# Shaping a nanobody against a DUF465 protein

The target is a DUF465 domain-containing protein from *Shimwellia*.

Target sequence: MFPDLNHLIPELKDANPRFRALFTRHQNLDREITDLEYIDGRGPCDKDKVAAMKREKLKIKDELYQIMRHAARQPQH

Starting nanobody, numbered sequentially: EVQLVESGGGVVQPGGSLRLSCVASRIELFLSTVAWYRQTPGNQRDWLATILADDSTRYADSVKGRFTVSRDNAKNTVYLQMNSLRPEDTALYYCRDNDYEYWGQGTLVTVSS

The predicted pose of the binder on its target:
């Protein structure tokens, strides 16, 4: 289940160094994966590398959700 | 099970507009890269547009300036706004979640003169 916790992202990026690092890594992986999969005059890149990058991105997404769900249980303000 | 469902296809005159929707179930499209493709009979699926996790967008030259992809995370939905439609835009339109590599069933767009 994935409740809508998007509103917590700005607070967590400021307050939680682990969340900030994971979020930054997720966005960097997403851009790199998209660049490698985009078909242009160069053709596709190493598909084993792309598959491994997608697995890592999904693992990071799960960790981000875990942090967000935990934060939703601990209202500070 | 995970499903992507496209909708919003139909019959439209040249110069018209349509907005397609891609709604996901069982996965969050939040932070996902989602792409739109189209296919005509006997041909491979053609890439049209992509929206990345940071909401930046990329477009194929054939649709740049006419199509716009956007996301509404509250509705778990990605849209394709198609303007200035032409008969050659007639096709079955698919969305794809690039992270989980799921495809929708497609929605038919017919642009008839």
């Amino acid at each position: 289940m994935f409740p809508d916790l998007n509103h917590l992202i700005p607070e967590l990026k400021d307050a939680n160094p682990r969340f900030r690092a994971l979020f930054t890594r997720h966005q960097n992986l997403d851009r790199e994966i998209t660049d490698l999969e985009y078909i242009d005059g160069r053709g596709p890149c190493d598909k084993d590398k792309v598959a491994a990058m997608k697995r890592e991105k999904l693992k990071i997404k799960d960790e981000l959700y875990q942090i967000m769900r935990h934060a939703a249980r601990q209202p500070q303000h | 099970e995970v499903q992507l469902v496209e909708s919003g296809g139909g019959v439209v005159q040249p110069g018209g507009s349509l907005r397609l929707s891609c709604v996901a179930s069982r996965i969050e499209l939040f932070l996902s890269t989602v792409a739109w493709y189209r296919q005509t009979p006997g041909n491979q699926r053609d890439w049209l547009a992509t929206i990345l996790a940071d909401d930046s967008t990329r477009y194929a030259d054939s649709v740049k300036g006419r199509f716009t992809v956007s996301r509404d995370n509250a509705k778990n939905t990605v849209y394709l706004q198609m303007n200035s439609l032409r008969p050659e835009d007639t096709a079955l339109y698919y969305c794809r979640d690039n992270d989980y590599e799921y495809w929708g069933q497609g929605t038919l767009v017919t642009v008839s003169s």

All structures and binding changes here are computed predictions, not laboratory measurements.

## Across the three binding loops

The thing to know about L31F+T33S+N98R is that it weakens the predicted interaction. Phe31 extends leucine's contacts to target Ile9, Lys61, Leu64 and Met68. Ser33 loses a hydrogen bond to target Asp30, and Arg98 trades a backbone hydrogen bond to target Lys54 for a salt bridge with Glu37. Added contacts evidently do not guarantee improvement, and the starting design remains the parent.

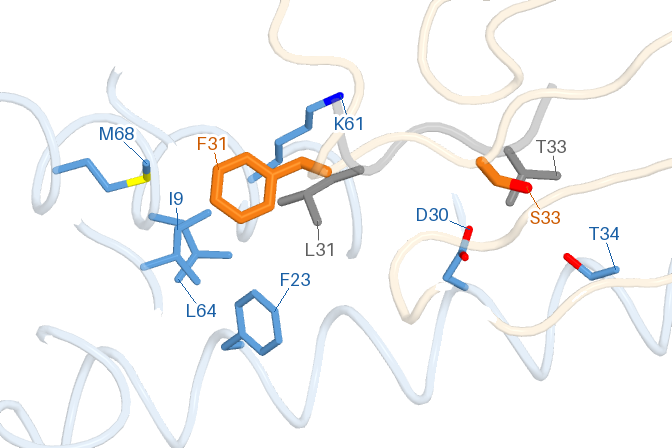
L31F+T33S near target Phe23, Asp30 and Lys61, with old side chains gray, new ones orange and target residues blue. Throughout, dashed lines are the polar contacts of just the one model drawn; the text follows the consensus of the predictions, so the two can differ.

Here F30T+L31A+D99Y sharply lowers predicted binding. In the parent, Phe30 rests against target Asn6, Ile9 and Tyr65, Leu31 against target Phe23 and His26, and Asp99 pairs with target Lys57. The mutant cannot be placed reliably, so lost packing and charge pairing are only plausible causes.

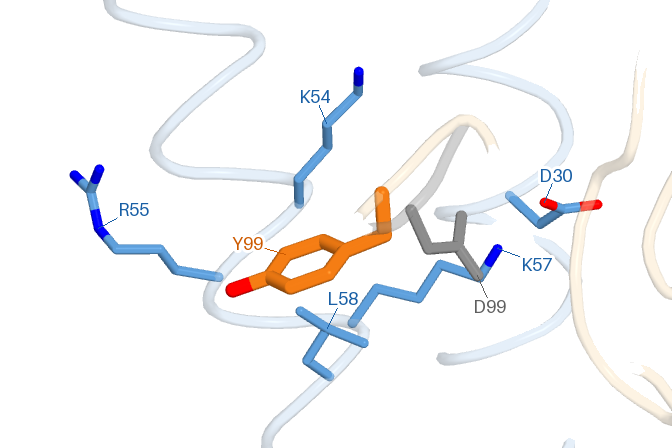
D99Y overlaid on the parent's pose, near target Asp30, Lys57 and Leu58.

With L52M+D54H+R58E, the binder's hold is expected to tighten, and this mutant becomes the parent. Met52 reaches beyond target Thr34 to Asp30 and Arg31. His54 gives up a salt bridge with target Arg31 to lie against Phe23, His26, Gln27 and Asp30, hydrogen bonding to His26. Glu58 loses arginine's pairing with target Asp35. Broader packing may outweigh the lost salt bridges.

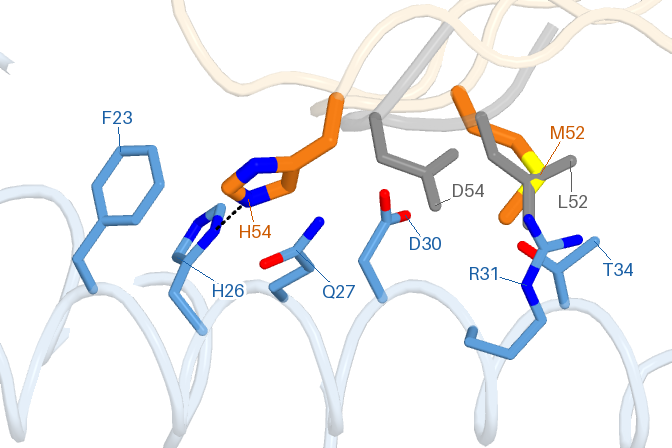
L52M+D54H beside target Phe23, His26, Asp30 and Thr34.

## CDR1 and the tip of CDR2

For L29G, the predicted effect on binding is strongly unfavorable. Binder Leu29 has no steady contact with the target, yet the mutant has no dependable binding position. Leucine may support the shape of CDR1, which flexible glycine would relax.

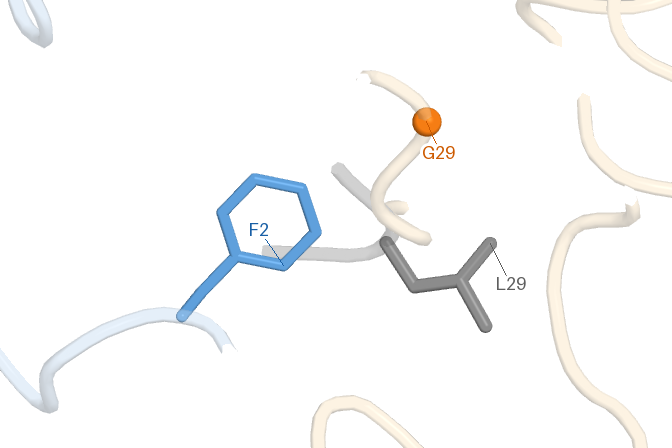
L29G overlaid on the parent's pose, with target Phe2.

H54T greatly weakens the modelled interaction. Threonine still meets target Phe23 and Gln27 but loses the hydrogen bonds to His26 and Asp30, while binder Leu31 and Ala53 also lose packing. The short, branched side chain probably cannot span the surface that histidine's ring covers.

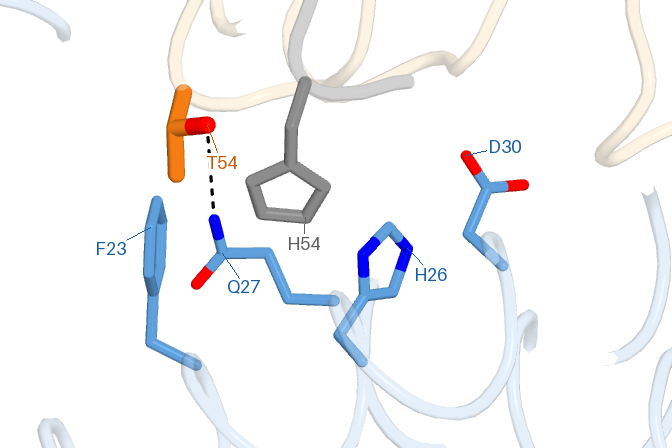
H54T with target Phe23, His26, Gln27 and Asp30.

Here E28P+F30Q+R96N lowers predicted binding steeply, and the binder shifts position. Pro28 keeps only target Tyr65 and Gln30 only target Ile9, both losing backbone hydrogen bonds to target Lys61. Asn96 removes a positive charge near target Lys54, but any relief appears too small to compensate.

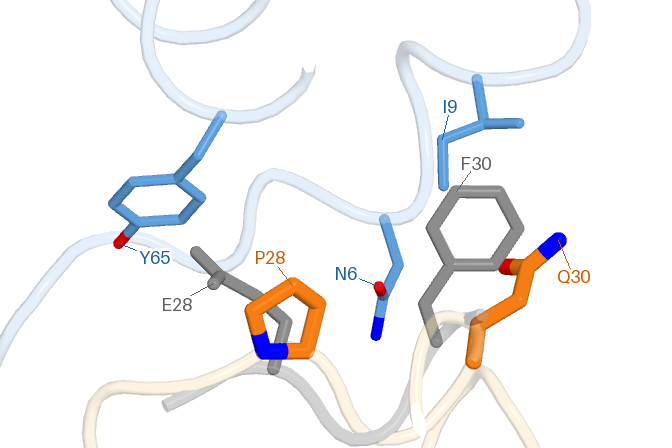
E28P+F30Q near target Asn6, Ile9 and Tyr65, with the parent overlaid on the mutant's pose.

With I27Y, the binder's hold is expected to stay about the same. Either side chain merely grazes target Phe2, suggesting that the ring finds little to engage. The parent keeps isoleucine.

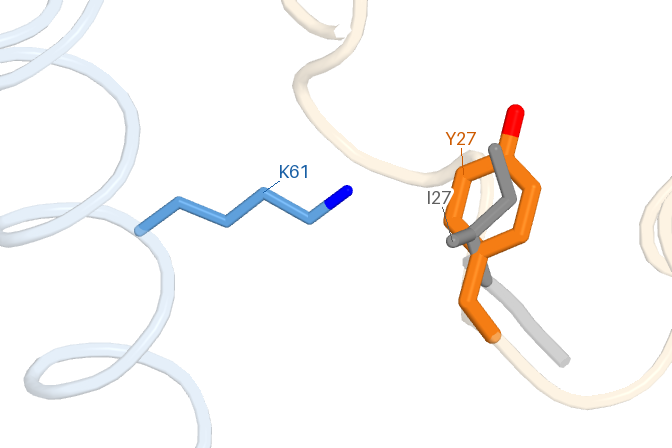
I27Y with target Lys61.

## The end of CDR1 and its surroundings

For T33S, the computed verdict is favorable, and serine is carried forward. Binder Thr33 hydrogen bonds to target Asp30 and Lys57, whereas serine, a methyl group smaller, only brushes them. These contacts do not explain the gain. The same substitution was in the first mutant, showing that a group's outcome cannot be assigned to each member.

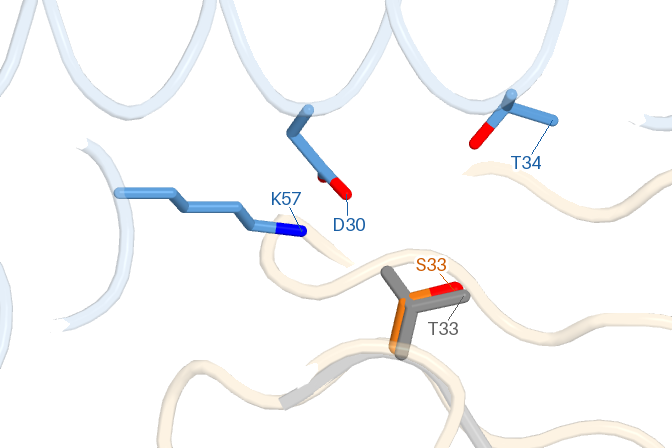
T33S beside target Asp30, Thr34 and Lys57.

S33D weakens the predicted interaction. Aspartate gains a salt bridge with target Lys57 but brings its negative charge close to target Asp30. Binder Glu28 and Phe30 also lose their backbone hydrogen bonds to target Lys61, so repulsion may be disturbing the loop.

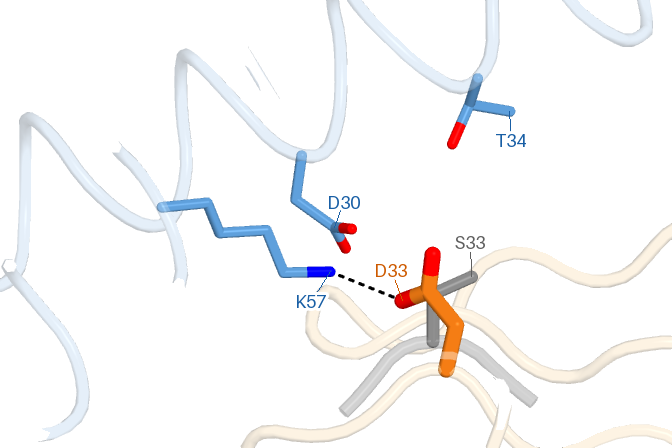
S33D beside target Asp30, Thr34 and Lys57.

Here T50I+E58R+Y100R raises predicted binding and becomes the parent. Ile50 packs against target Thr34 and Tyr38, where threonine scarcely reached, and the restored Arg58 meets target Ile39. Arg100 keeps tyrosine's contact with target Leu58, despite approaching the like charge of Lys61. Hydrogen bonds also form from binder Ser33 to target Asp30 and Lys57, and from binder Asn98 to target Glu37. Better packing is a plausible cause, though no substitution is isolated.

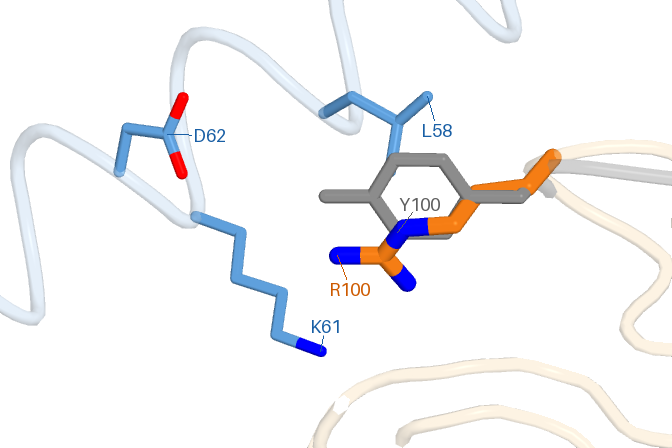
Y100R near target Leu58, Lys61 and Asp62.

## Charged and aromatic contacts across the loops

With E28D+H54D+E101D, the hold is expected to loosen. Asp28 retains its backbone hydrogen bond to target Lys61 but packs less broadly. Asp54 loses histidine's network, and Asp101 loses the salt bridge with target Lys54. Keeping a glutamate's charge while shortening its reach may be insufficient, although position 54 could account for the decline by itself.

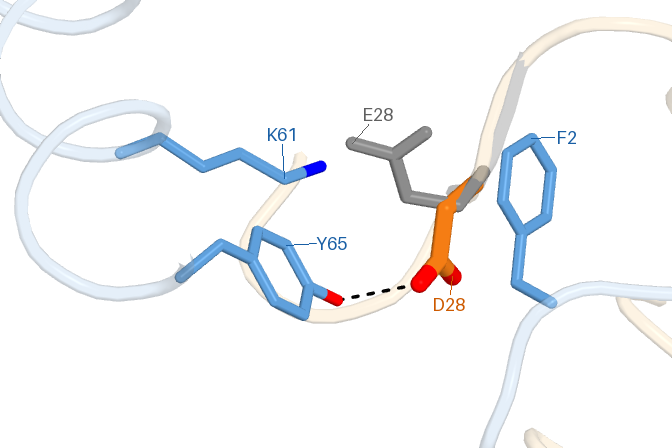
E28D with target Phe2, Lys61 and Tyr65.

For F30M+S33L+E101K, the prediction is strongly unfavorable. Met30 exchanges target Ile9 for Met68, nonpolar Leu33 cannot make serine's hydrogen bonds, and Lys101 reverses the charge that paired with target Lys54. Binder Tyr37 and Arg96 also lose contacts with target Tyr38, suggesting that the disturbance spreads.

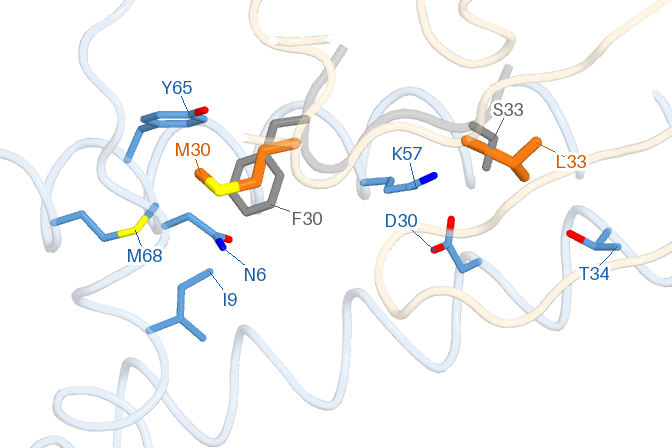
F30M+S33L near target Ile9, Asp30, Lys57 and Tyr65.

The thing to know about S33R+A53S+R96Q is that it weakens the modelled interaction. Arg33 forms salt bridges with target Asp30 and Glu37 but sits near positive Lys57. Ser53 adds hydrogen bonds to target Asp30 and Lys57, while Gln96 abandons target Glu37 and Tyr38. Repulsion and the lost CDR3 contacts may outweigh the new bonds.

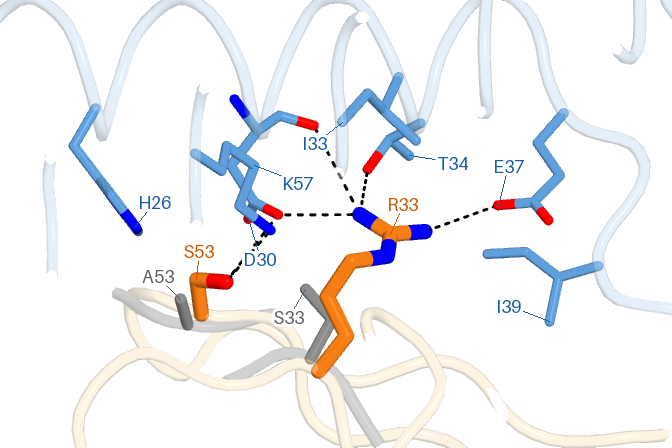
S33R+A53S among target Asp30, Thr34, Glu37 and Lys57.

Here F30D+M52S+H54I lowers predicted binding. Asp30 of the binder hydrogen bonds to target Asn6 and Tyr65, but leaves Ile9 and approaches acidic Asp4. Ser52 replaces methionine's packing with a hydrogen bond to target Asp30, and Ile54 loses target Phe23 and His26. The new polar bonds seem a poor exchange for broad packing.

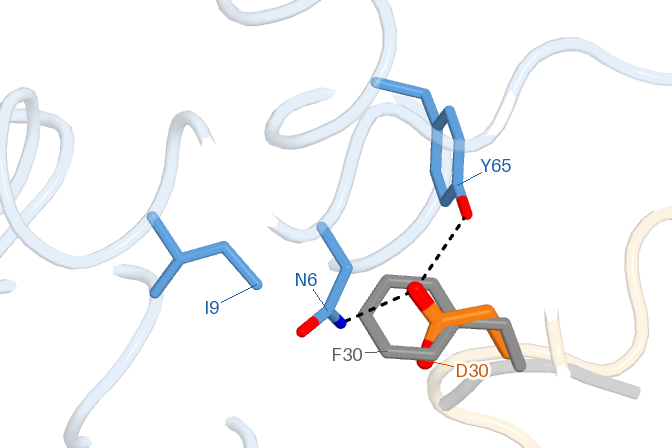
F30D with target Asn6, Ile9 and Tyr65.

With E28Q+S33Y+R100Q, the hold is expected to loosen greatly. Gln28 loses target Phe2, while Gln100 keeps target Leu58. Tyr33 packs against target Ile33, Thr34 and Tyr38 instead of bonding to Asp30 and Lys57. Binder Arg96 and Asn98 both lose their bonds to target Glu37, perhaps because the bulky ring crowds them.

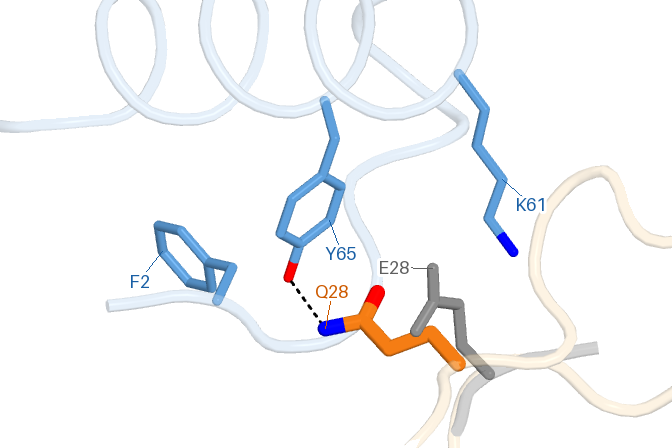
E28Q with target Phe2, Lys61 and Tyr65.

For H54D alone, the computed verdict is unfavorable. Aspartate retains only the packing against target Gln27, losing Phe23, His26 and Asp30. Together with H54T, this suggests that histidine suits the site by combining a broad ring with hydrogen bonding.

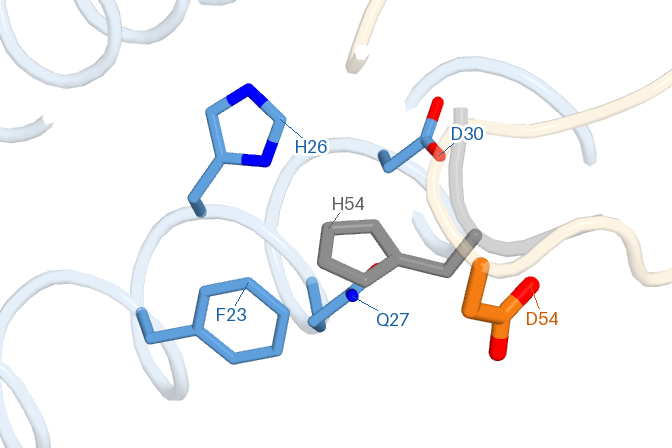
H54D with target Phe23, His26, Gln27 and Asp30.

## The whole interface

The best design carries T33S+T50I+L52M+D54H+Y100R and is predicted, with a confidently modelled interface, to bind far better than the starting nanobody.

Final sequence: EVQLVESGGGVVQPGGSLRLSCVASRIELFLSSVAWYRQTPGNQRDWLAIIMAHDSTRYADSVKGRFTVSRDNAKNTVYLQMNSLRPEDTALYYCRDNDREYWGQGTLVTVSS

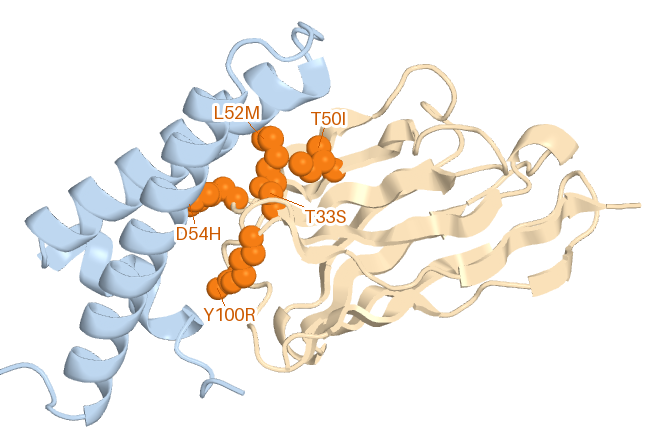
The final complex, with the target pale blue, the binder pale orange and side chains that differ from the start as orange spheres.

The predictions favor histidine at binder position 54, against target Phe23, His26, Gln27 and Asp30, and small, neutral serine at 33, between target Asp30 and Lys57. Single substitutions support both choices, as well as keeping Leu29.

Evidence elsewhere comes from combined substitutions and modelled contacts. In CDR1, it favors Glu28 and aromatic Phe30 against target Tyr65, with their backbones bonded to target Lys61, and Leu31 beside target His26. In CDR2, hydrophobic Ile50 and Met52 cover target Thr34. In CDR3, Arg96 and Asn98 engage target Glu37 and Tyr38, acidic Asp99 and Glu101 pair with target Lys57 and Lys54, and Arg100 rests on target Leu58.

The predictions disfavor glycine at binder position 29, aspartate at 33, and threonine or aspartate at 54. Less directly, they warn against bulk at 33, polar replacements for Phe30, and breaking the CDR3 salt bridges.